Mutating a nanobody against a DUF1476 protein

The target is a DUF1476 domain-containing protein from Candidatus Pelagibacterales: MSEFDKRQKGFEKKHVMDEEKKFKIESRRNKYIGEWVSDILDYNEDQKKNYIQEVIKADFKEAGEQDVFRKLKEDLKSKNIPDDEIRKKMDDLNEKAKTDFN

The starting binder is a nanobody, numbered sequentially along its chain: QLQLVESGGGLVQAGGSMRLSCAASGSVDLNDVGWHRQAPGKQRELVAAILFDLTAYDDSVKGRFTISRDNTKNTVYLQMNSLKVEDTAVYYCARRSASKPGFDYWGQGTQVTVSS

A model of the two together, with the target as the first chain:
């Protein structure tokens, strides 16, 4: 096997592993987001599991965090949580999710 | 070249069951995959998704459909039970992009027709 072939295979492996890590982080973040909102809304375990599914569906339906933010804003409307607090918490939970995988 | 190939669709009577398969060729992993459907004159809608270690379902299919993955075959399945006429649609599988918004691979679709 040539050095070129070895280098190309190493590059392809790294890209696949990097993509898998991004998916793991996004999945973990969405779980943390759902847990956080469920605590605020005082959901029981069944309601929490269902709410986590709702966050996942919002994130999966369209690209980016915009649909998740809009969902959280609507679902937390009765609790008077400012938009910037929601955005900050989403960022904090994304960073927490990153540390879970390194 | 990556391809997503759906199979398993066809005609089934209401109350029946059907299993769809989505096979990926090549070295592409199916980490974040969803089944979508589009009925005539309607927008494509998410039916079920696997996001790494989590699954999610549209409310209209919850308890009736099950999404699963077999990594040894690089294939994602949709088991559809207690089918209703309203489930009639073209079903697509799609892989979510890791690097950009949206989906980077879509299958060509498989028709599911549920008769009363």
């Amino acid at each position: 096997m040539s050095e070129f072939d070895k280098r190309q295979k190493g590059f392809e492996k790294k890209h696949v592993m990097d993509e898998e890590k991004k998916f793991k982080i996004e999945s973990r973040r969405n779980k943390y987001i759902g847990e956080w909102v469920s605590d605020i809304l005082d959901y029981n375990e069944d309601q929490k599991k269902n709410y986590i599914q709702e966050v996942i569906k919002a994130d999966f339906k369209e690209a980016g965090e915009q649909d998740v933010f809009r969902k959280l804003k609507e679902d937390l409307k009765s609790k008077n949580i400012p938009d910037d607090e929601i955005r900050k918490k989403m960022d904090d939970l994304n960073e927490k999710a990153k540390t879970d995988f390194n | 070249q990556l391809q997503l190939v759906e199979s398993g669709g066809g005609l089934v009577q209401a109350g029946g069951s059907m299993r769809l398969s989505c096979a990926a060729s090549g070295s592409v992993d199916l980490n974040d995959v969803g089944w979508h459907r589009q009925a005539p004159g309607k927008q494509r809608e998410l039916v079920a998704a696997i996001l790494f270690d989590l699954t999610a379902y549209d409310d209209s299919v919850k308890g009736r459909f099950t999404i699963s993955r077999d990594n040894t075959k690089n294939t994602v399945y949709l088991q559809m039970n207690s089918l209703k006429v309203e489930d009639t649609a073209v079903y697509y599988c799609a892989r979510r992009s890791a690097s950009k918004p949206g989906f980077d691979y879509w299958g060509q679709g498989t028709q599911v027709t549920v008769s009363s």

Every structure and binding outcome here is a computational prediction, and none comes from an experiment.

Problem: Binder L54, in the CDR2 loop, rests against target I56. Is predicted binding up, down or flat after L54F?

Solution: Far down, and the variant has no reliable docked position. Phenylalanine is still hydrophobic, so the trouble may be shape, with a rigid ring fitting poorly where leucine sits. The starting sequence remains the working design.

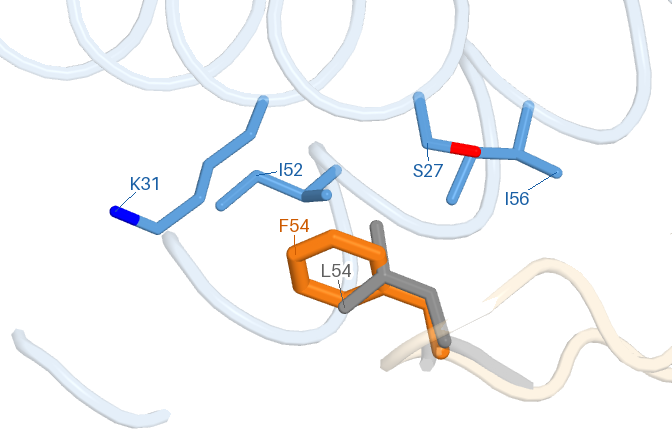
L54F, with the old side chain in gray, the new one in orange, and target S27, K31, I52 and I56 in blue. These views use one predicted model apiece and draw its polar contacts as dashes; a bond that most other predictions lack is treated as absent in the text.

Problem: L54T/A98Y changes that same leucine along with CDR3's A98, which lies against target E19 and F23. Would you expect the pair to destabilise the complex?

Solution: Yes, the complex is likely much destabilised, and its geometry becomes uncertain. Threonine may cover target I56 poorly, or tyrosine may crowd the target helix, but this variant cannot separate the two.

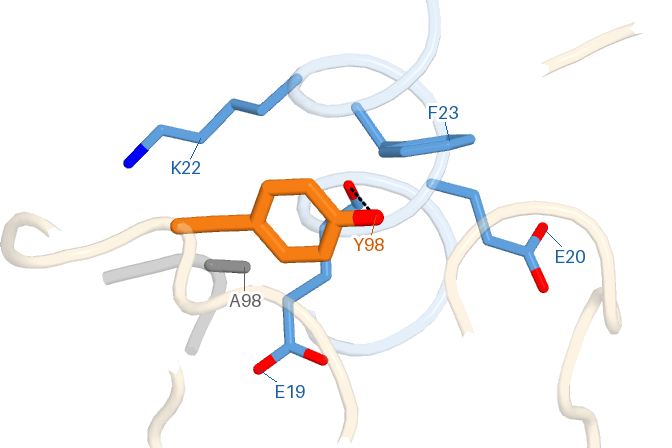
A98Y with target E19, E20, K22 and F23.

Problem: Binder G34, in CDR1, only grazes target F60. In deciding what to keep, should we expect G34D to bind worse than the working design?

Solution: Yes, it is predicted to bind far worse, with no convincing placement on the target. A charged group beside an aromatic ring, where there was no side chain at all, is probably costly to bury.

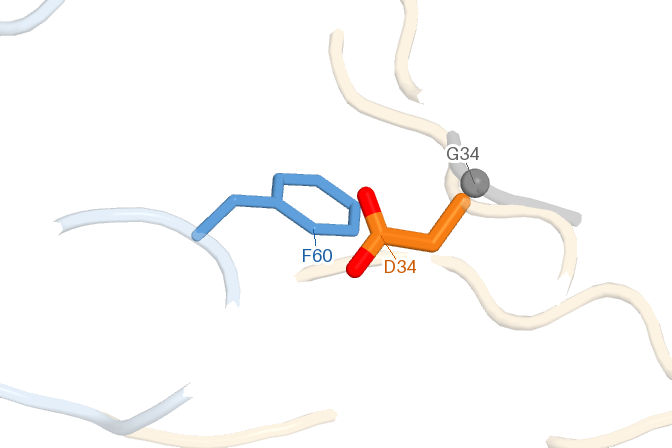
G34D laid onto the earlier design's pose, with target F60.

Problem: A98Q alone replaces the binder alanine that meets target E19 and F23. Up, down or flat for modelled binding?

Solution: Down. The model is too uncertain to show new contacts, but a long polar side chain may be a poor substitute for a snug methyl group.

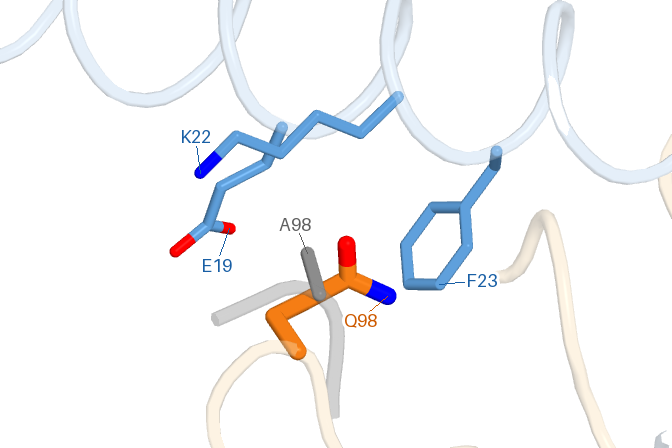
A98Q overlaid on the earlier design's pose, with target E19, K22 and F23.

Problem: Binder D53, in CDR2, hydrogen-bonds to target S27. Would you expect D53R to destabilise the complex?

Solution: Yes, severe destabilisation is likely, and no clear binding mode emerges. Arginine reverses the charge and adds length beside a target stretch carrying K24, R28 and K31, so repulsion and crowding are both plausible.

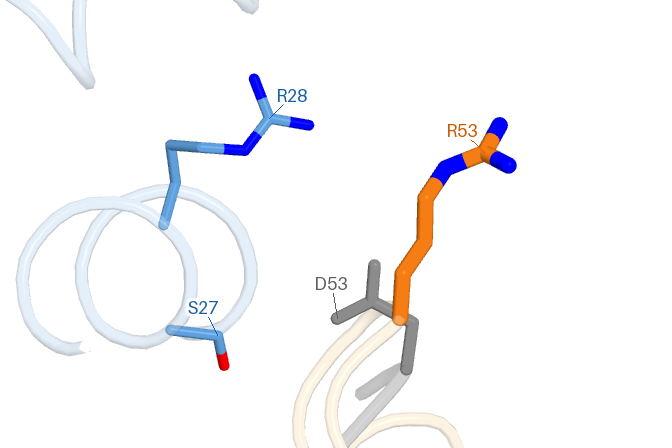
D53R with target S27 and R28.

Problem: Binder T55, also in CDR2, makes only glancing contact with target Q53. Should T55N bind worse than the working design?

Solution: Yes, it is predicted to be far worse, without a dependable pose. So faint a contact doesn't explain the loss, though threonine's branched side chain may help hold the local backbone in shape.

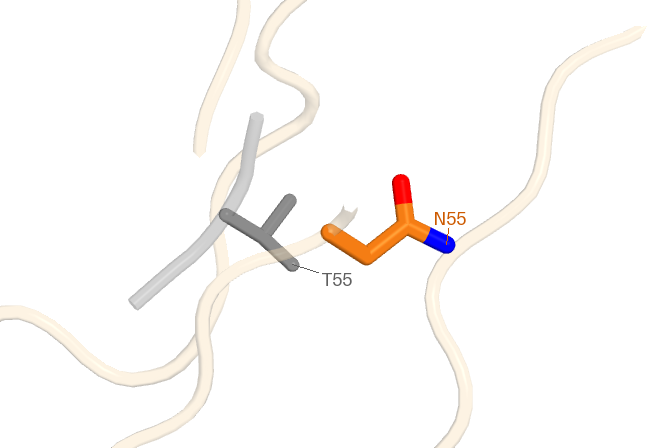
T55N, with no target residue near enough to draw.

Problem: A98D puts an acid in place of the binder alanine beside target E19 and F23. Does computed binding go up, go down or stay flat?

Solution: It goes far down, and the binder's placement is unresolved. Aspartate is smaller than glutamine yet does more harm, which suggests that repulsion from target E19 adds to the cost of a polar group here.

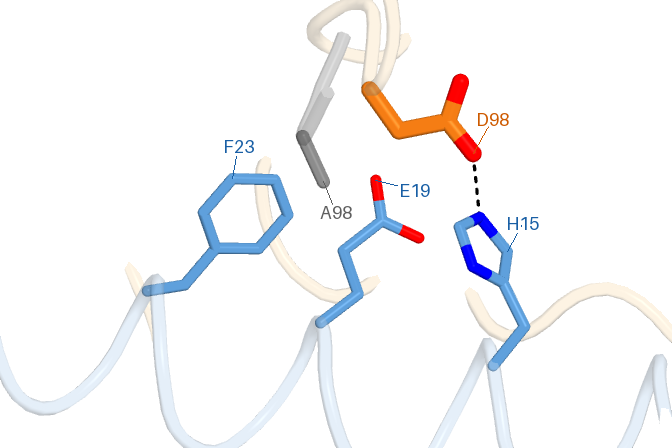
A98D with target H15, E19 and F23.

Problem: Binder F52, in CDR2, leans on target K24. Would you expect F52N to make the complex less stable?

Solution: Yes, it is likely destabilised, with no trustworthy structure to inspect. Lysine has a long hydrocarbon stem below its charge, and a small amide probably covers it less well than a ring does.

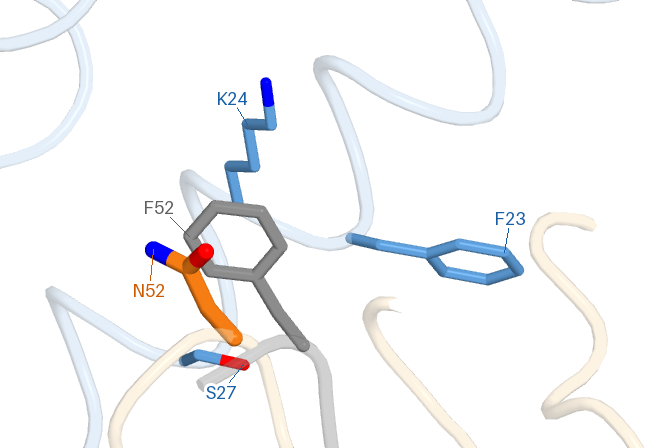
F52N with target F23, K24 and S27.

Problem: Binder D104, in CDR3, has no consistent contact with the target. Should the D104I variant bind worse than the working design?

Solution: No, it is predicted to bind better, and D104I joins the working design. Isoleucine makes no lasting contact either, but the interface shifts. Binder R95 now meets target F23, and binder L51 trades target I56 for E26. Binder R96 and P101 lose their contacts with target F23 and A63, respectively. The benefit seems indirect, perhaps through a change in how CDR3 sits.

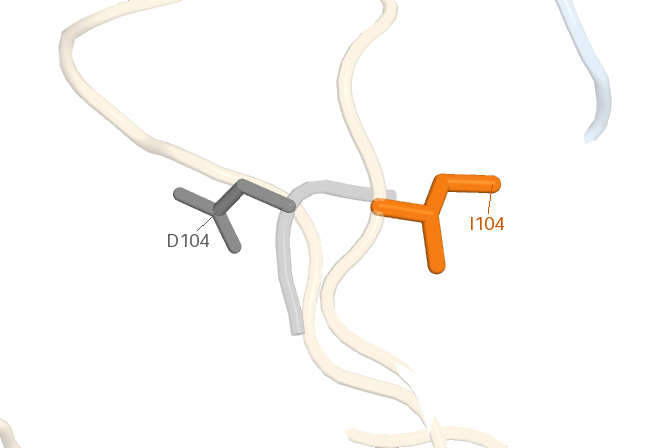
D104I, with the old binder laid onto the new pose and no target residue close enough to draw.

Problem: With D104I in place, F52Q swaps the binder ring on target K24 for glutamine. Is predicted binding up, down or flat?

Solution: Down, even though Q52 touches target F23, K24 and S27. Binder L51 moves from target E26 back to I56, and binder A98 reaches target K22. Hydrogen bonds from binder D53 to target S27 and from the binder's Y57 backbone to target Q53 disappear. As with asparagine, a polar amide seems a poor replacement for a hydrophobic surface.

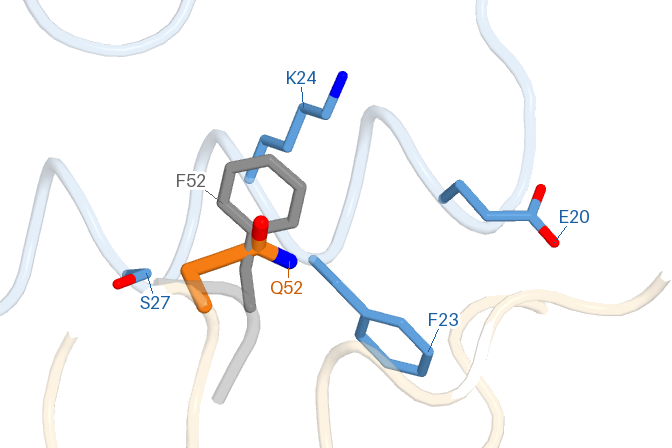
F52Q with target E20, F23, K24 and S27.

Problem: F52M replaces the same ring on target K24 with methionine. Would you expect it to destabilise the complex?

Solution: No, stability likely stays about the same, and the working design keeps F52. Methionine touches the same target residues as glutamine, and the same hydrogen bonds are lost. That points to hydrophobic character as the difference between the two.

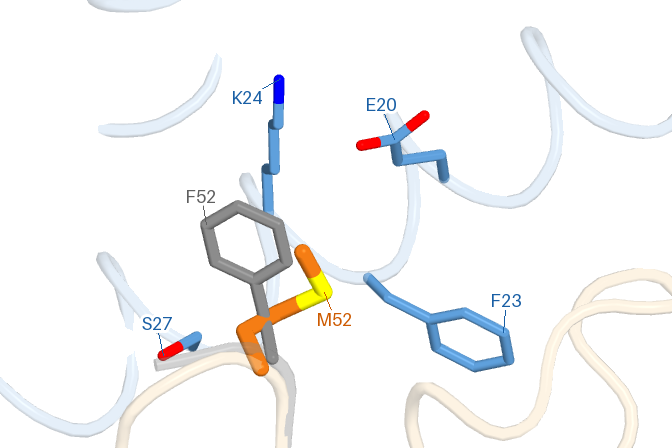
F52M with target E20, F23, K24 and S27.

Problem: The binder's own S27, in CDR1, brushes target E12 and V16. Binder R96, in CDR3, forms salt bridges with target E26 and D59, hydrogen-bonds to that aspartate's backbone and lies against target F60. Should S27M/R96F bind worse than the working design?

Solution: Yes, the prediction is far worse, with no settled binding mode. Phenylalanine cannot replace arginine's charge pairing, making R96F the natural suspect, although neither mutation is tested alone.

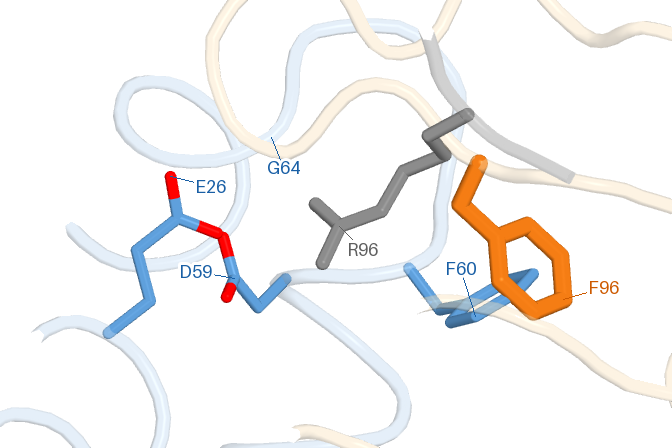
R96F laid onto the earlier design's pose, with target E26, D59, F60 and G64.

Problem: Binder A56, in CDR2, nestles among target Q53, I56 and K57, while binder A98 meets target E19 and F23. Up, down or flat for modelled binding after A56Q/A98W?

Solution: Far down, leaving no credible docked arrangement. Both mutations add bulk where the binder comes close to a helix, so either could push the partners apart.

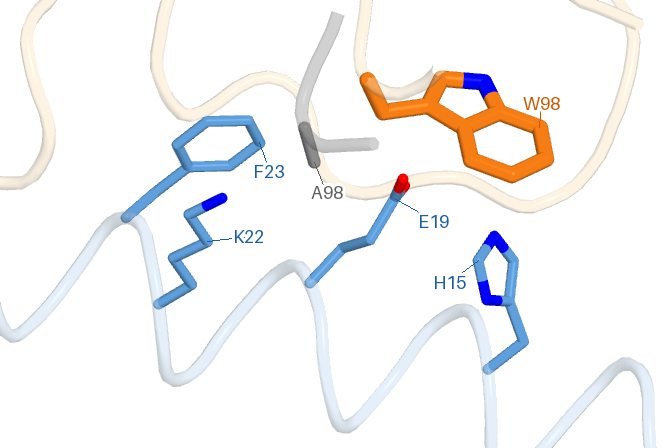
A98W overlaid on the earlier design's pose, with target H15, E19, K22 and F23.

Problem: A56S adds just a hydroxyl to the binder alanine among target Q53, I56 and K57. Would you expect that to destabilise the complex?

Solution: Yes, it is likely destabilised by a large margin. Serine hydrogen-bonds to the backbone of target Q53 and still touches I56, but loses K57. The binder's Y57 backbone also loses its bond to target Q53. Binder D59 and K62 no longer sit near like charges on the target, yet that doesn't compensate. Poorer nonpolar packing may be the cost.

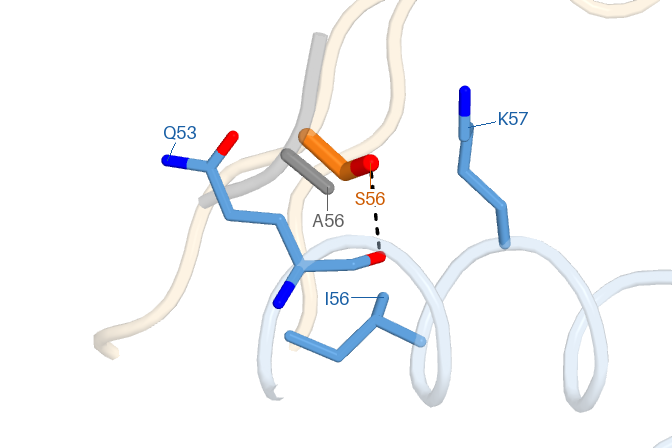
A56S with target Q53, I56 and K57.

Problem: Binder D29, in CDR1, sits near the like charge of target E19, hydrogen-bonds to the target's E20 backbone and touches its F23. If we are choosing designs to keep, should we expect D29N to bind worse than the working design?

Solution: No, it is expected to bind better, and D29N is carried forward with D104I. Asparagine rests on target V16 and hydrogen-bonds to its backbone. Removing a negative charge beside this acidic stretch probably relieves repulsion while preserving size and polarity.

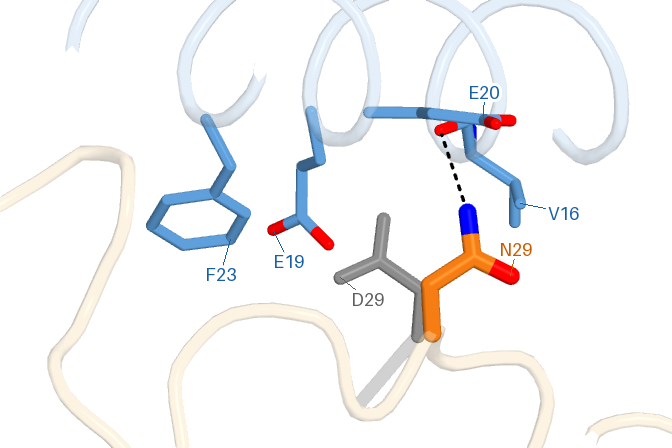
D29N with target V16, E19, E20 and F23.

Problem: In CDR1, binder N31 touches target F23, and binder D32 touches target F23 and F60 while lying near the acidic E26. Is computed binding up, down or flat after N31L/D32S?

Solution: Up, and both mutations enter the working design. L31 lies against target E20 and F23, S32 keeps contact with F23, and binder F52 exchanges target E20 for S27. Leucine may cover the target's F23 ring better, and serine may ease repulsion from E26, but their separate contributions are unknown.

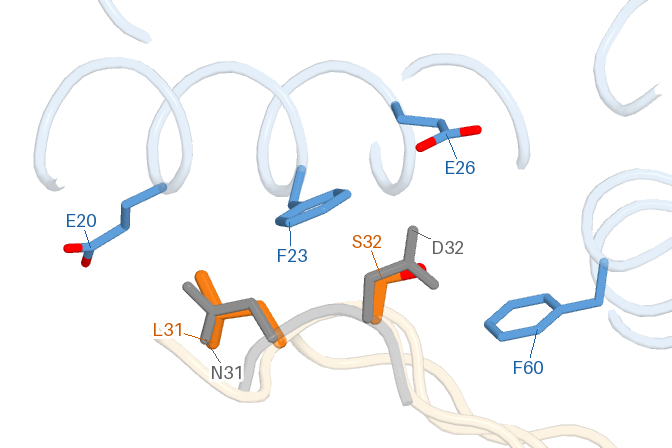
N31L/D32S with target E20, F23, E26 and F60.

Problem: Binder S32 now contacts target F23. Would you expect the larger side chain of S32M to destabilise the complex?

Solution: No, stability is likely about the same, so S32 stays. Methionine reaches target F23, D59 and F60. Binder H36 takes over from A49 against target F60, and binder K100 gains a salt bridge with target E65. The added contacts bring no clear gain, suggesting that being uncharged matters more here than size.

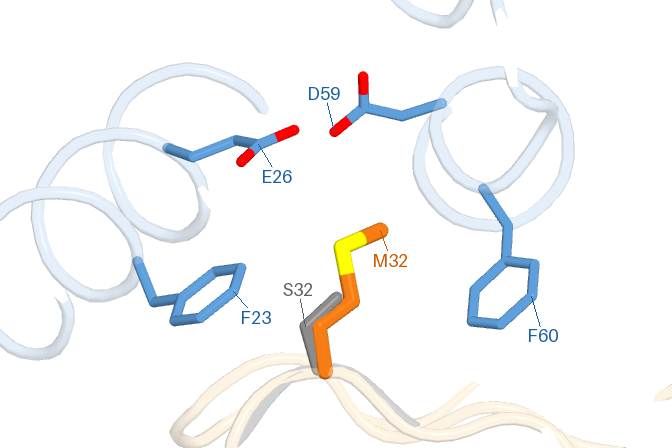
S32M with target F23, E26, D59 and F60.

Problem: A56T puts threonine at the binder position enclosed by target Q53, I56 and K57. Should this variant bind worse than the working design?

Solution: No, predicted binding is about the same, and A56 stays. As with serine, a hydrogen bond forms to the target's Q53 backbone and the bond from binder Y57 to Q53 is lost. Threonine, however, keeps contact with target K57, and binder L46 picks up target F60. Its methyl group may supply the packing that serine lacks, though the two variants also differ in CDR1.

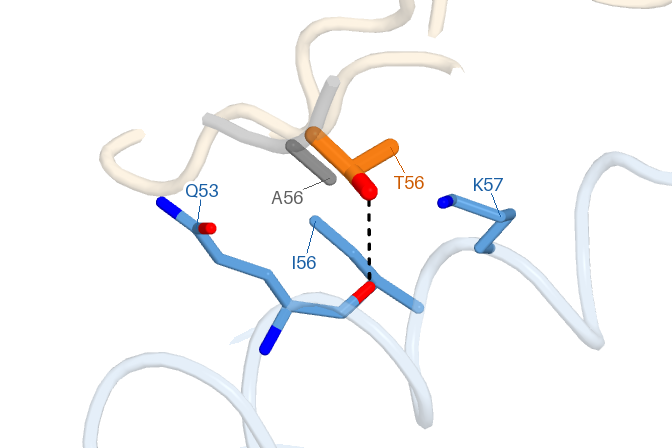
A56T with target Q53, I56 and K57.

The best design overall carries D29N/N31L/D32S/D104I and is predicted to bind far better than the start, with a confidently modelled interface: QLQLVESGGGLVQAGGSMRLSCAASGSVNLLSVGWHRQAPGKQRELVAAILFDLTAYDDSVKGRFTISRDNTKNTVYLQMNSLKVEDTAVYYCARRSASKPGFIYWGQGTQVTVSS

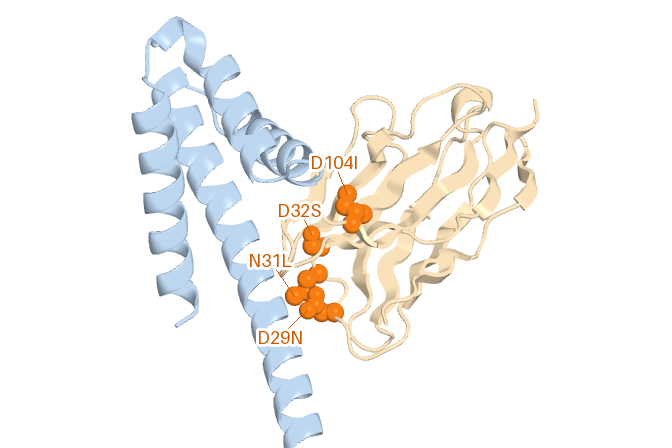
The whole final complex, with the target in pale blue, the binder in pale orange and the side chains that differ from the start as orange spheres.

For this target, the predictions favor a binder that covers the hydrophobic residues F23, I56 and F60 on the target's helices while respecting the acids nearby. In CDR1, that means neutral residues at binder positions 29 and 32, near target E19, E20 and E26, with leucine at 31 favored as part of a pair. In CDR3, it means keeping binder R95 paired with target E19, and binder R96 with target E26 and D59. Isoleucine at binder position 104 also helps, apparently from outside the interface.

In the binder's CDR2, the predictions favor keeping L51 and D53 against target S27, a hydrophobic phenylalanine or methionine at 52, leucine at 54, threonine at 55, and alanine or threonine at 56. Binder positions 34 and 98 do best left as glycine and alanine. The changes to avoid are acids at those two positions, amides at 52, 55 or 98, arginine at 53, phenylalanine at 54 and serine at 56. Extra contacts alone do not reliably improve predicted binding, and matching the charge and polarity of the target surface appears to matter more.